Notes on a minibinder for an adenylyltransferase/cytidyltransferase family protein

The site on this adenylyltransferase/cytidyltransferase family protein from Alphaproteobacteria mixes basic and acidic side chains with aromatic rings and exposed backbone. A binder has to cover the nonpolar surfaces while supplying partners for the polar groups that it takes out of water. Every structure and every shift in binding described here was predicted by computation, and none was measured.

Target sequence: MERIKIASVHGRFQPFHNGHLDYVLQAFNRADFVWVGLTQIFRPVMEQENAVNRDSVSANPLSFLDRRELVDAALVAAGIDRSRFRVTPFPIELPEKLCEFIPTNCVCFTTRVTEWNDEKVKRLHNHGFPTEILDTSEVDNIRVTSGTEIRRLIRSGGQDWQKFVPQAVAKMISTRLKERFRLS

Starting binder, 66 residues: QEIELTPEQLAVVRRLVDNRFLFSSRDDIEDLAAPAMGLDSDDERRREQGRAAFWRAFREEVRRRQ

This is the structural model for those sequences.
């Protein structure tokens, strides 16, 4: 596998979970330095809908700062040296502005989303960002579920969600961020 | 059983299709569809029905634009 000097990954990470960690660690296997991009930094992405405030808050309970701290803690706990990454905004909806946050010689990794991956790859390429798709590992991982399910379990008040996120993330959410998930 | 979407639900589908290249996972798309489609319901049957109806409508809209 060819070694990359500088790469990026990106995601919404609401919250950062085990599937996200697997995806991001694959980038660290390929690259010396990784920009970890956070998308939807100004909630919501669908800002033209009147129902968007209620719907977007429930799907995006964590601020940029919250997500940065969770990602940072998870990567350090996973053994990634701080010199190998930086968490940054990733305004993918304005791809002409990405060069303000990541360098143009950066290889952008994205996950497979299905039928429209080619369109995303083409758009990033057209703005000067070589793009590769990372296949996520193991399909039958019982410690992986969706962000929607994790948020639902957190709101239910139990602890069943903790197995679906890195331990550092579970600790921070449990001690400092549970209030973010309430639908007051 | 086939579920017919409301105009509000169809508007959500079309908007997510319009913006499909912004997302890095199906999870992200489902997260934004969840309030309209019941994907965040405590009722598992309702979540399953909503997810199936959403992705059926999403795929149909993508195909229609091709």
């Amino acid at each position: 596998m060819e070694r990359i000097k500088i790469a990026s990954v990106h995601g919404r990470f609401q919250p950062f979970h085990n599937g996200h960690l697997d995806y991001v660690l694959q980038a660290f296997n390929r690259a010396d330095f990784v920009w970890v991009g956070l998308t939807q930094i100004f909630r919501p992405v669908m800002e033209q809908e009147n129902a968007v405030n209620r719907d977007s808050v429930s799907a995006n309970p964590l601020s940029f700062l919250d997500r940065r701290e969770l990602v940072d803690a998870a990567l350090v706990a996973a053994g990634i040296d701080r010199s190998r990454f930086r968490v940054t905004p990733f305004p993918i909806e304005l791809p002409e502005k990405l060069c303000e946050f990541i360098p143009t010689n950066c290889v952008c990794f994205t996950t497979r989303v299905t039928e429209w991956n080619d369109e995303k790859v083409k758009r990033l390429h057209n703005h000067g960002f070589p793009t590769e798709i990372l296949d996520t590992s193991e399909v039958d991982n019982i410690r992986v579920t969706s962000g929607t399910e994790i948020r639902r379990l957190i709101r239910s008040g139990g602890q069943d969600w903790q197995k679906f996120v890195p331990q550092a993330v579970a600790k921070m959410i449990s001690t400092r961020l549970k209030e973010r998930f309430r639908l007051s | 059983q086939e579920i017919e979407l409301t105009p509000e639900q169809l508007a959500v589908v079309r908007r997510l299709v319009d913006n499909r290249f912004l997302f890095s996972s199906r999870d992200d798309i489902e997260d934004l569809a969840a309030p309209a489609m019941g994907l965040d319901s405590d009722d598992e049957r309702r979540r399953e029905q909503g997810r199936a109806a959403f992705w059926r409508a999403f795929r149909e809209e993508v195909r229609r634009r091709q």

Each mutant was compared with the parent sequence, meaning the best design up to that point. All changes were made in the binder.

The first mutant was L16D+R20K+P35K. In helix 1, L16 lay against target M46, and R20 contacted target W116 and formed a salt bridge with E119. In a loop, P35 rested on target D55. The mutant ranked worse and was dropped. It could not be placed reliably on the target, so its contacts were unknown. Putting a charge beside the nonpolar M46 may have contributed, but no change was isolated.

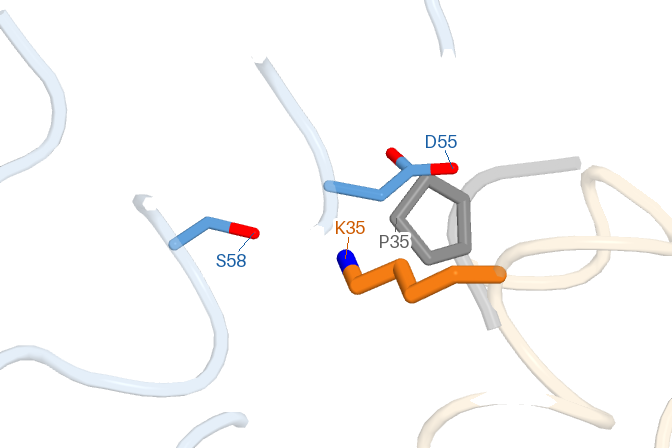
Binder change P35K near target D55 and S58, with the old side chain in gray, the new one in orange and target residues in blue. In every panel, a dashed line is a polar contact in that particular model; only those that persist from model to model count as bonds in the text.

A34G removed a helix 2 methyl group that only grazed target T148. Predicted binding was about the same, and the parent sequence stayed. G34 had no persistent contact, while binder R26 reached target W116 and binder R20 lost its salt bridge. The methyl probably contributed little.

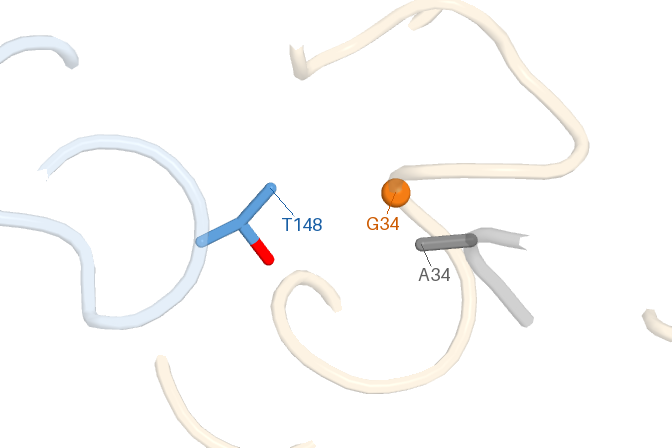
Binder change A34G beside target T148.

In F23M+R26D+D31I, the original F23 had a backbone hydrogen bond to target K120, and R26 leaned on target T114. D31, in helix 2, formed salt bridges with target R12 and R151 and hydrogen bonds to T148. Predicted binding was weaker, and the changes were discarded. No dependable complex emerged. Isoleucine cannot make the polar side-chain contacts of D31, a plausible cost, though either other change could have mattered.

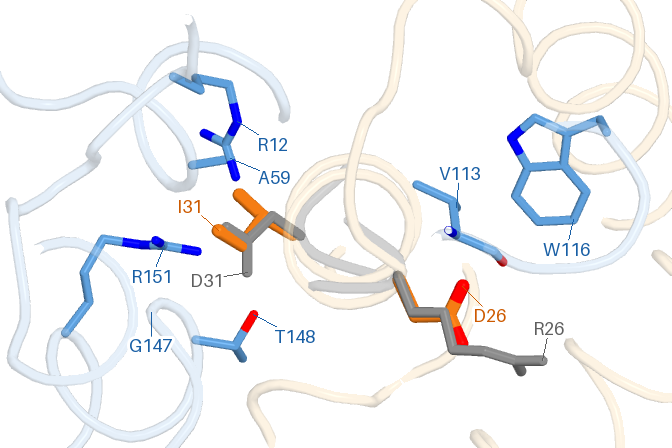
Binder changes D31I and R26D, laid onto the parent's pose, with target R12, W116, T148 and R151.

L22N replaced a helix 1 leucine that sat against target I92 and E93. The ranking hardly moved, so the change was not kept. N22 touched the same residues, binder D27 gained a hydrogen bond to target H17, and binder R20 lost its salt bridge. This spot apparently did not require a hydrophobic side chain.

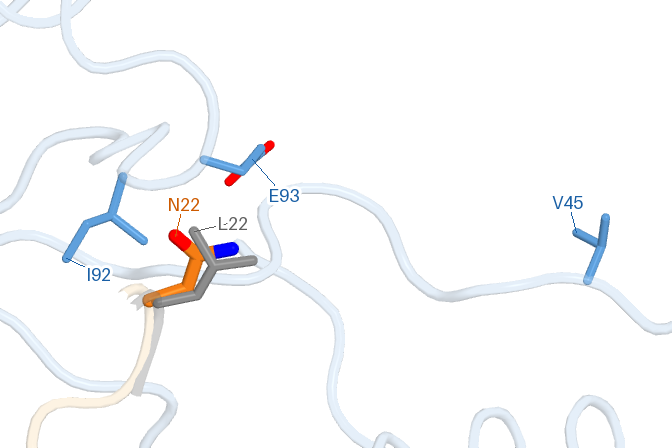
Binder change L22N with target V45, I92 and E93.

L22I+D31E+A34I altered the leucine on target I92 and E93, the aspartate paired with target R12 and R151, and the alanine near target T148. It ranked level with the parent sequence, which was retained. I22 added a contact with target V45, and I34 found no steady partner. E31 preserved the salt bridges and a hydrogen bond to T148, suggesting that a longer acid could serve there.

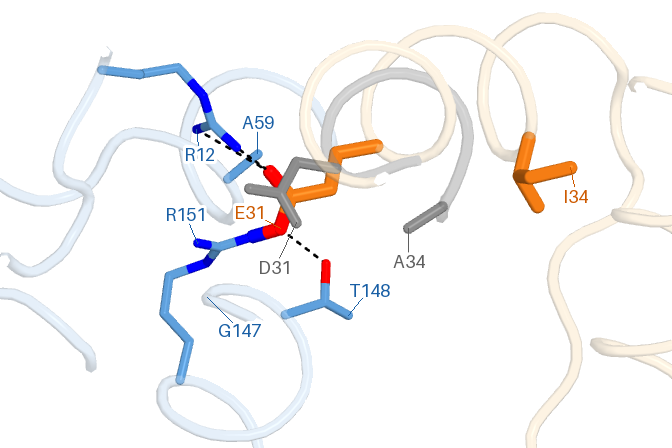
Binder changes D31E and A34I near target R12, T148 and R151.

Next came F21E+S24T+D27S. F21 had lain against target K120 and R123, and the backbone of loop residue S24 had bonded to target T111. D27 had touched target S146 and hydrogen-bonded to the G147 backbone. The combination was expected to hurt binding and was set aside. Its placement was too uncertain to read contacts from. Losing the D27 carboxylate, a good acceptor for backbone NH groups, was one possible cause.

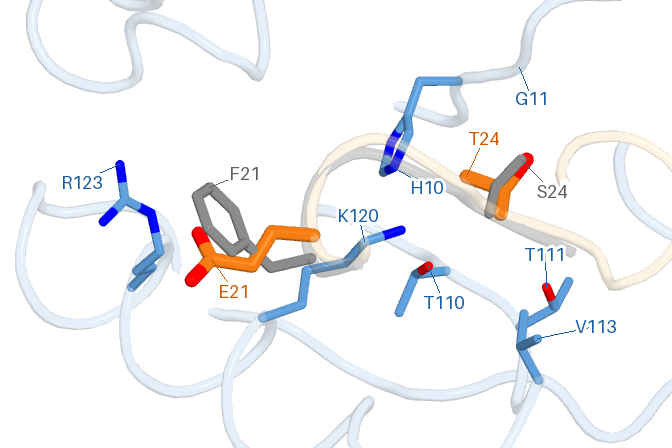
Binder changes S24T and F21E with target H10, T111, K120 and R123.

F58L shrank a helix 3 side chain that rested on target W116. Predicted binding was essentially unchanged, and F58 stayed. L58 still met W116, as now did binder V17, so an aromatic ring seemed unnecessary for covering the tryptophan.

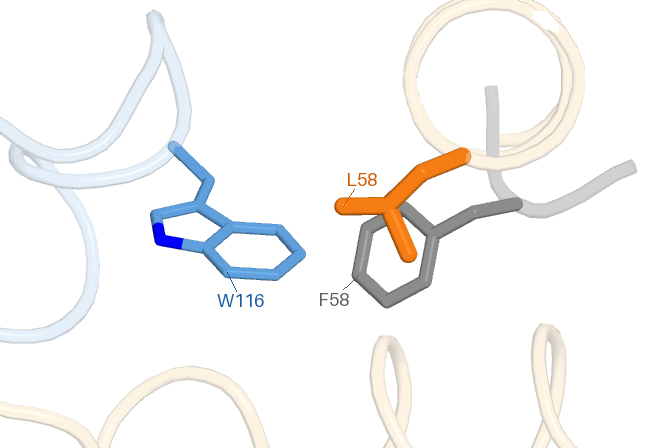
Binder change F58L beside target W116.

S41Q lengthened a loop residue that just brushed target R152. It made no real difference to the ranking and was not adopted. Q41 was equally marginal, as might be expected at the rim of an interface.

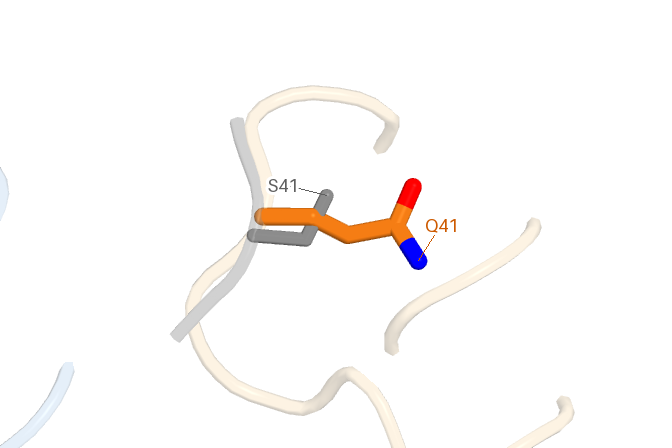
Binder change S41Q, with no target residue close enough to be drawn.

S25F changed a serine in the loop after helix 1 that made only glancing contact with target T111 and V113. Predicted binding was stronger, and this mutant became the parent sequence. The binder shifted, and F25 settled among target F13, H20, Y23, T136 and V139. Binder S24 gained hydrogen bonds to target K120 and the H10 backbone, while binder R20 lost its salt bridge. The ring probably filled a partly aromatic pocket that serine could not reach.

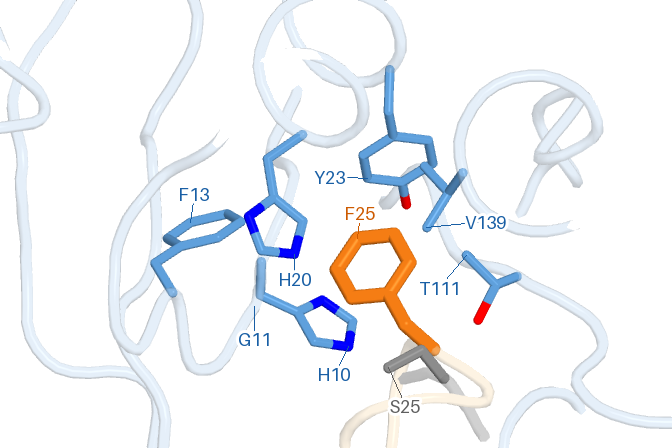
Binder change S25F among target F13, H20, Y23 and V139.

In N19H+L22Y+S24N, N19 had no regular partner, L22 touched target E93, and S24 hydrogen-bonded to target H10, T111 and K120. The mutant ranked about the same and was not carried forward. H19 remained free, Y22 lay on target I92 and E93, and N24 bonded to target H10, T110 and T111. The new contacts may simply have replaced others of similar worth.

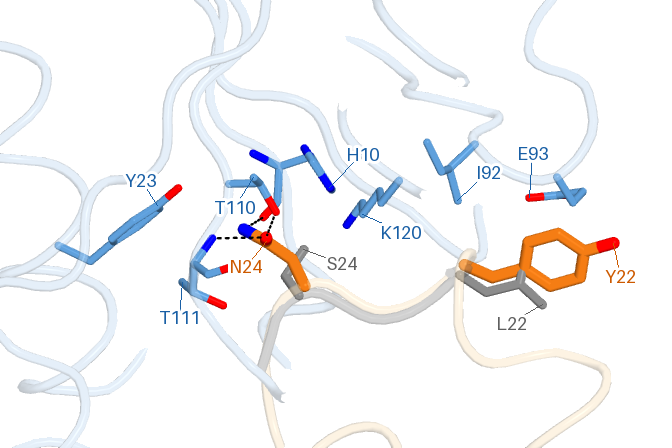
Binder changes S24N and L22Y with target H10, I92, E93, T110 and T111.

R20E+F21A+F23Y covered the end of helix 1 and the adjoining loop. R20 by then hydrogen-bonded to target N117, F21 lay across target E119, K120 and R123, and the F23 backbone bonded to K120. Together the changes were expected to help, and all entered the parent sequence. E20 touched target V113 and hydrogen-bonded to N117 and to the side chain and backbone of T114. A21 still met E119 and K120, and binder Y23 kept the backbone bond. In helix 3, binder W55 reached target V113 and binder V62 reached target N117. The glutamate's bonds and reduced bulk beside it may have allowed a closer fit, but their shares could not be separated.

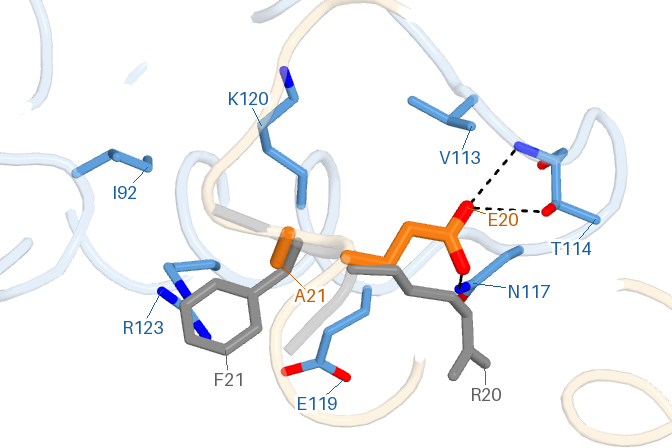
Binder changes F21A and R20E with target V113, T114, N117, E119 and K120.

V62S replaced the helix 3 valine lying against target W116 and N117. It ranked better and became the parent sequence. S62 stayed in contact with W116 and added a hydrogen bond to it. A small hydroxyl-bearing residue probably suited this spot because tryptophan offers polar atoms as well as a flat ring.

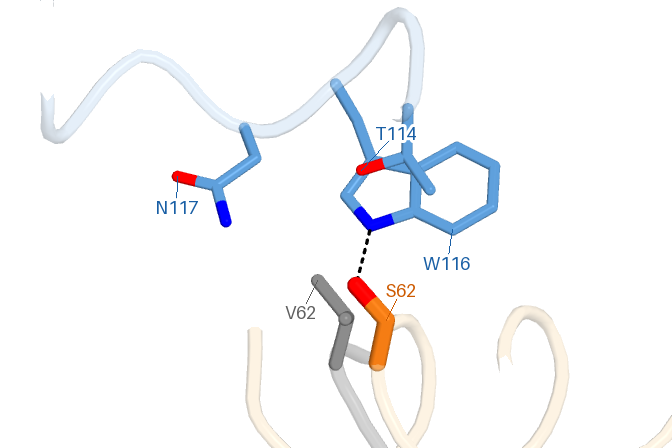
Binder change V62S near target T114, W116 and N117.

For L22N+P35E+R46E, the parent's L22 sat on target I92 and E93, P35 skimmed target N53, and R46 in helix 3 had no lasting contact. The result was stronger predicted binding, and the set was carried forward. N22 hydrogen-bonded to target R123 and, through its backbone, to Q40. E35 touched target A51 and formed a salt bridge with R54, although it lay near the like-charged D55. The binder backbone at positions 34 to 36 bonded to that aspartate, and E46 stayed unengaged. L22N alone had been neutral, which hinted at a role for the loop, but that comparison had used a different parent.

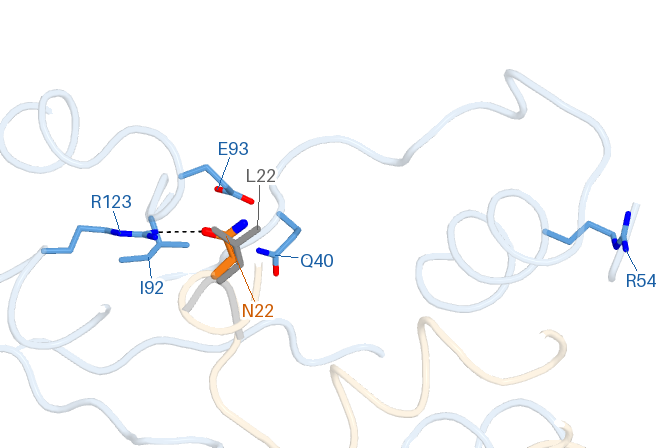
Binder change L22N with target Q40, I92, E93 and R123.

R59E reversed the charge of a helix 3 arginine that paired with target E115 and lay on W116. Predicted binding was far weaker, and R59 was retained. E59 still touched W116, but the salt bridge was gone, as were more distant contacts such as binder F25 with target V139. Turning attraction to E115 into repulsion was the likely cause.

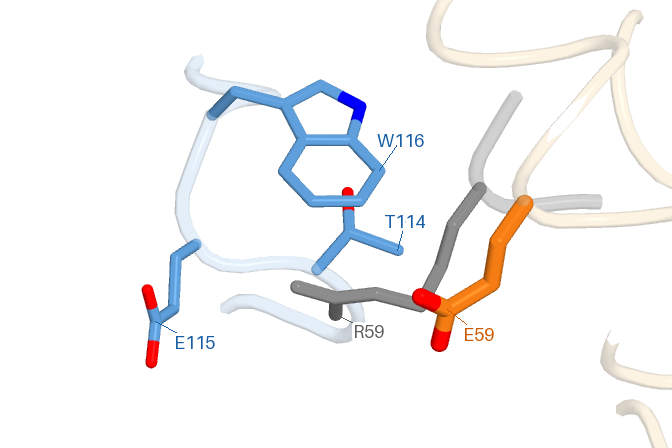
Binder change R59E beside target T114, E115 and W116.

S24W replaced the loop serine that hydrogen-bonded to target T111 and the H10 backbone. The ranking was about even, leaving the parent sequence in place. W24 bonded to H10 and T111 and also contacted target T39, F90, I92, T110 and K120. These extensive contacts did not explain the flat result.

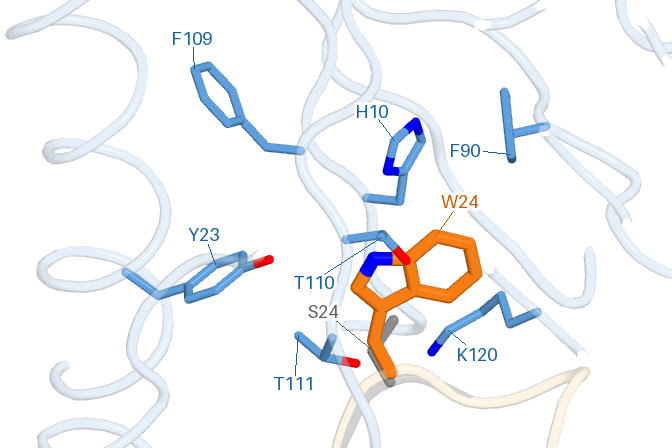
Binder change S24W among target H10, F90, T110, T111 and K120.

E20V+D42N+R63K changed the glutamate bonded to target T114 and N117, a loop aspartate paired with target R152, and a helix 3 arginine resting on target W116. This mutant ranked far worse and was dropped. The binder moved, V20 lay against target W116 and E119, and neither N42 nor K63 held a steady contact. Lost hydrogen bonds and the lost salt bridge probably contributed, though no single change could be blamed.

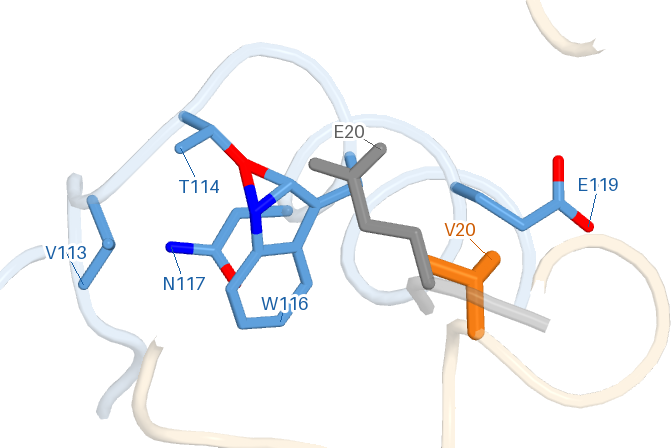
Binder change E20V with target T114, W116, N117 and E119.

A21S added a hydroxyl to the alanine next to target E119 and K120. It was expected to hurt binding greatly, and alanine stayed. S21 gained a hydrogen bond to the K120 backbone, but binder E20 lost its hold on target V113 and the T114 backbone, and binder F25 left target V139. The new bond may have drawn this segment out of position.

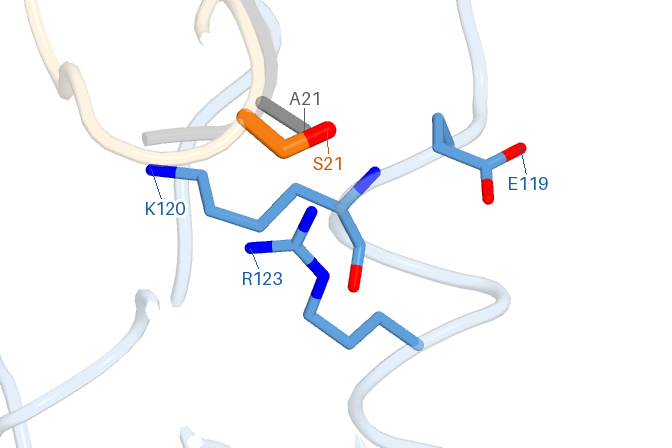
Binder change A21S near target E119, K120 and R123.

The best design overall was the parent sequence established by L22N+P35E+R46E. It carried R20E+F21A+L22N+F23Y+S25F+P35E+R46E+V62S, ranked far better than the start, and had a confidently predicted interface.

Final binder: QEIELTPEQLAVVRRLVDNEANYSFRDDIEDLAAEAMGLDSDDEREREQGRAAFWRAFREESRRRQ

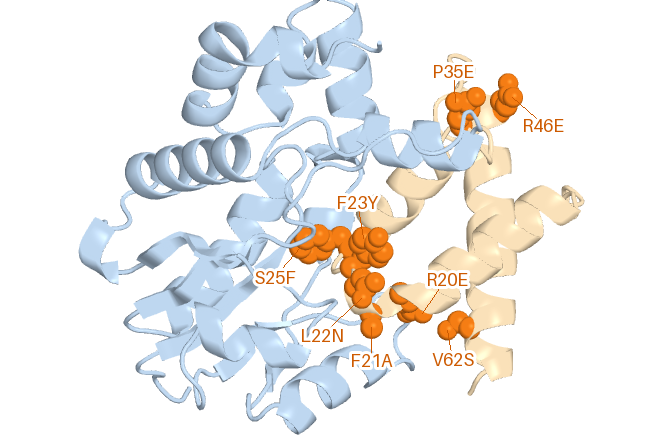
The whole final complex, with the target in pale blue, the binder in pale orange and side chains that differ from the start as orange spheres.

The predictions favored an aromatic anchor surrounded by well-matched polar groups. Single changes gave the clearest evidence: phenylalanine at binder position 25 for the pocket around target H20, Y23 and V139, serine at 62 for target W116, arginine at 59 for target E115, and alanine over serine at 21. Combined changes supported glutamate at 20 for target T114 and N117, an acid at 31 for target R12 and R151, and glutamate at 35 for target R54 alongside asparagine at 22 for target R123. They also gave tentative grounds for keeping binder D27 and D42.

Binder positions 24, 34, 41 and 58 accepted some substitutions without predicted gain, even where contacts multiplied. The predictions argued against an acid facing target E115, a hydroxyl at binder position 21, and combinations that stripped the carboxylates from binder positions 20, 27, 31 or 42.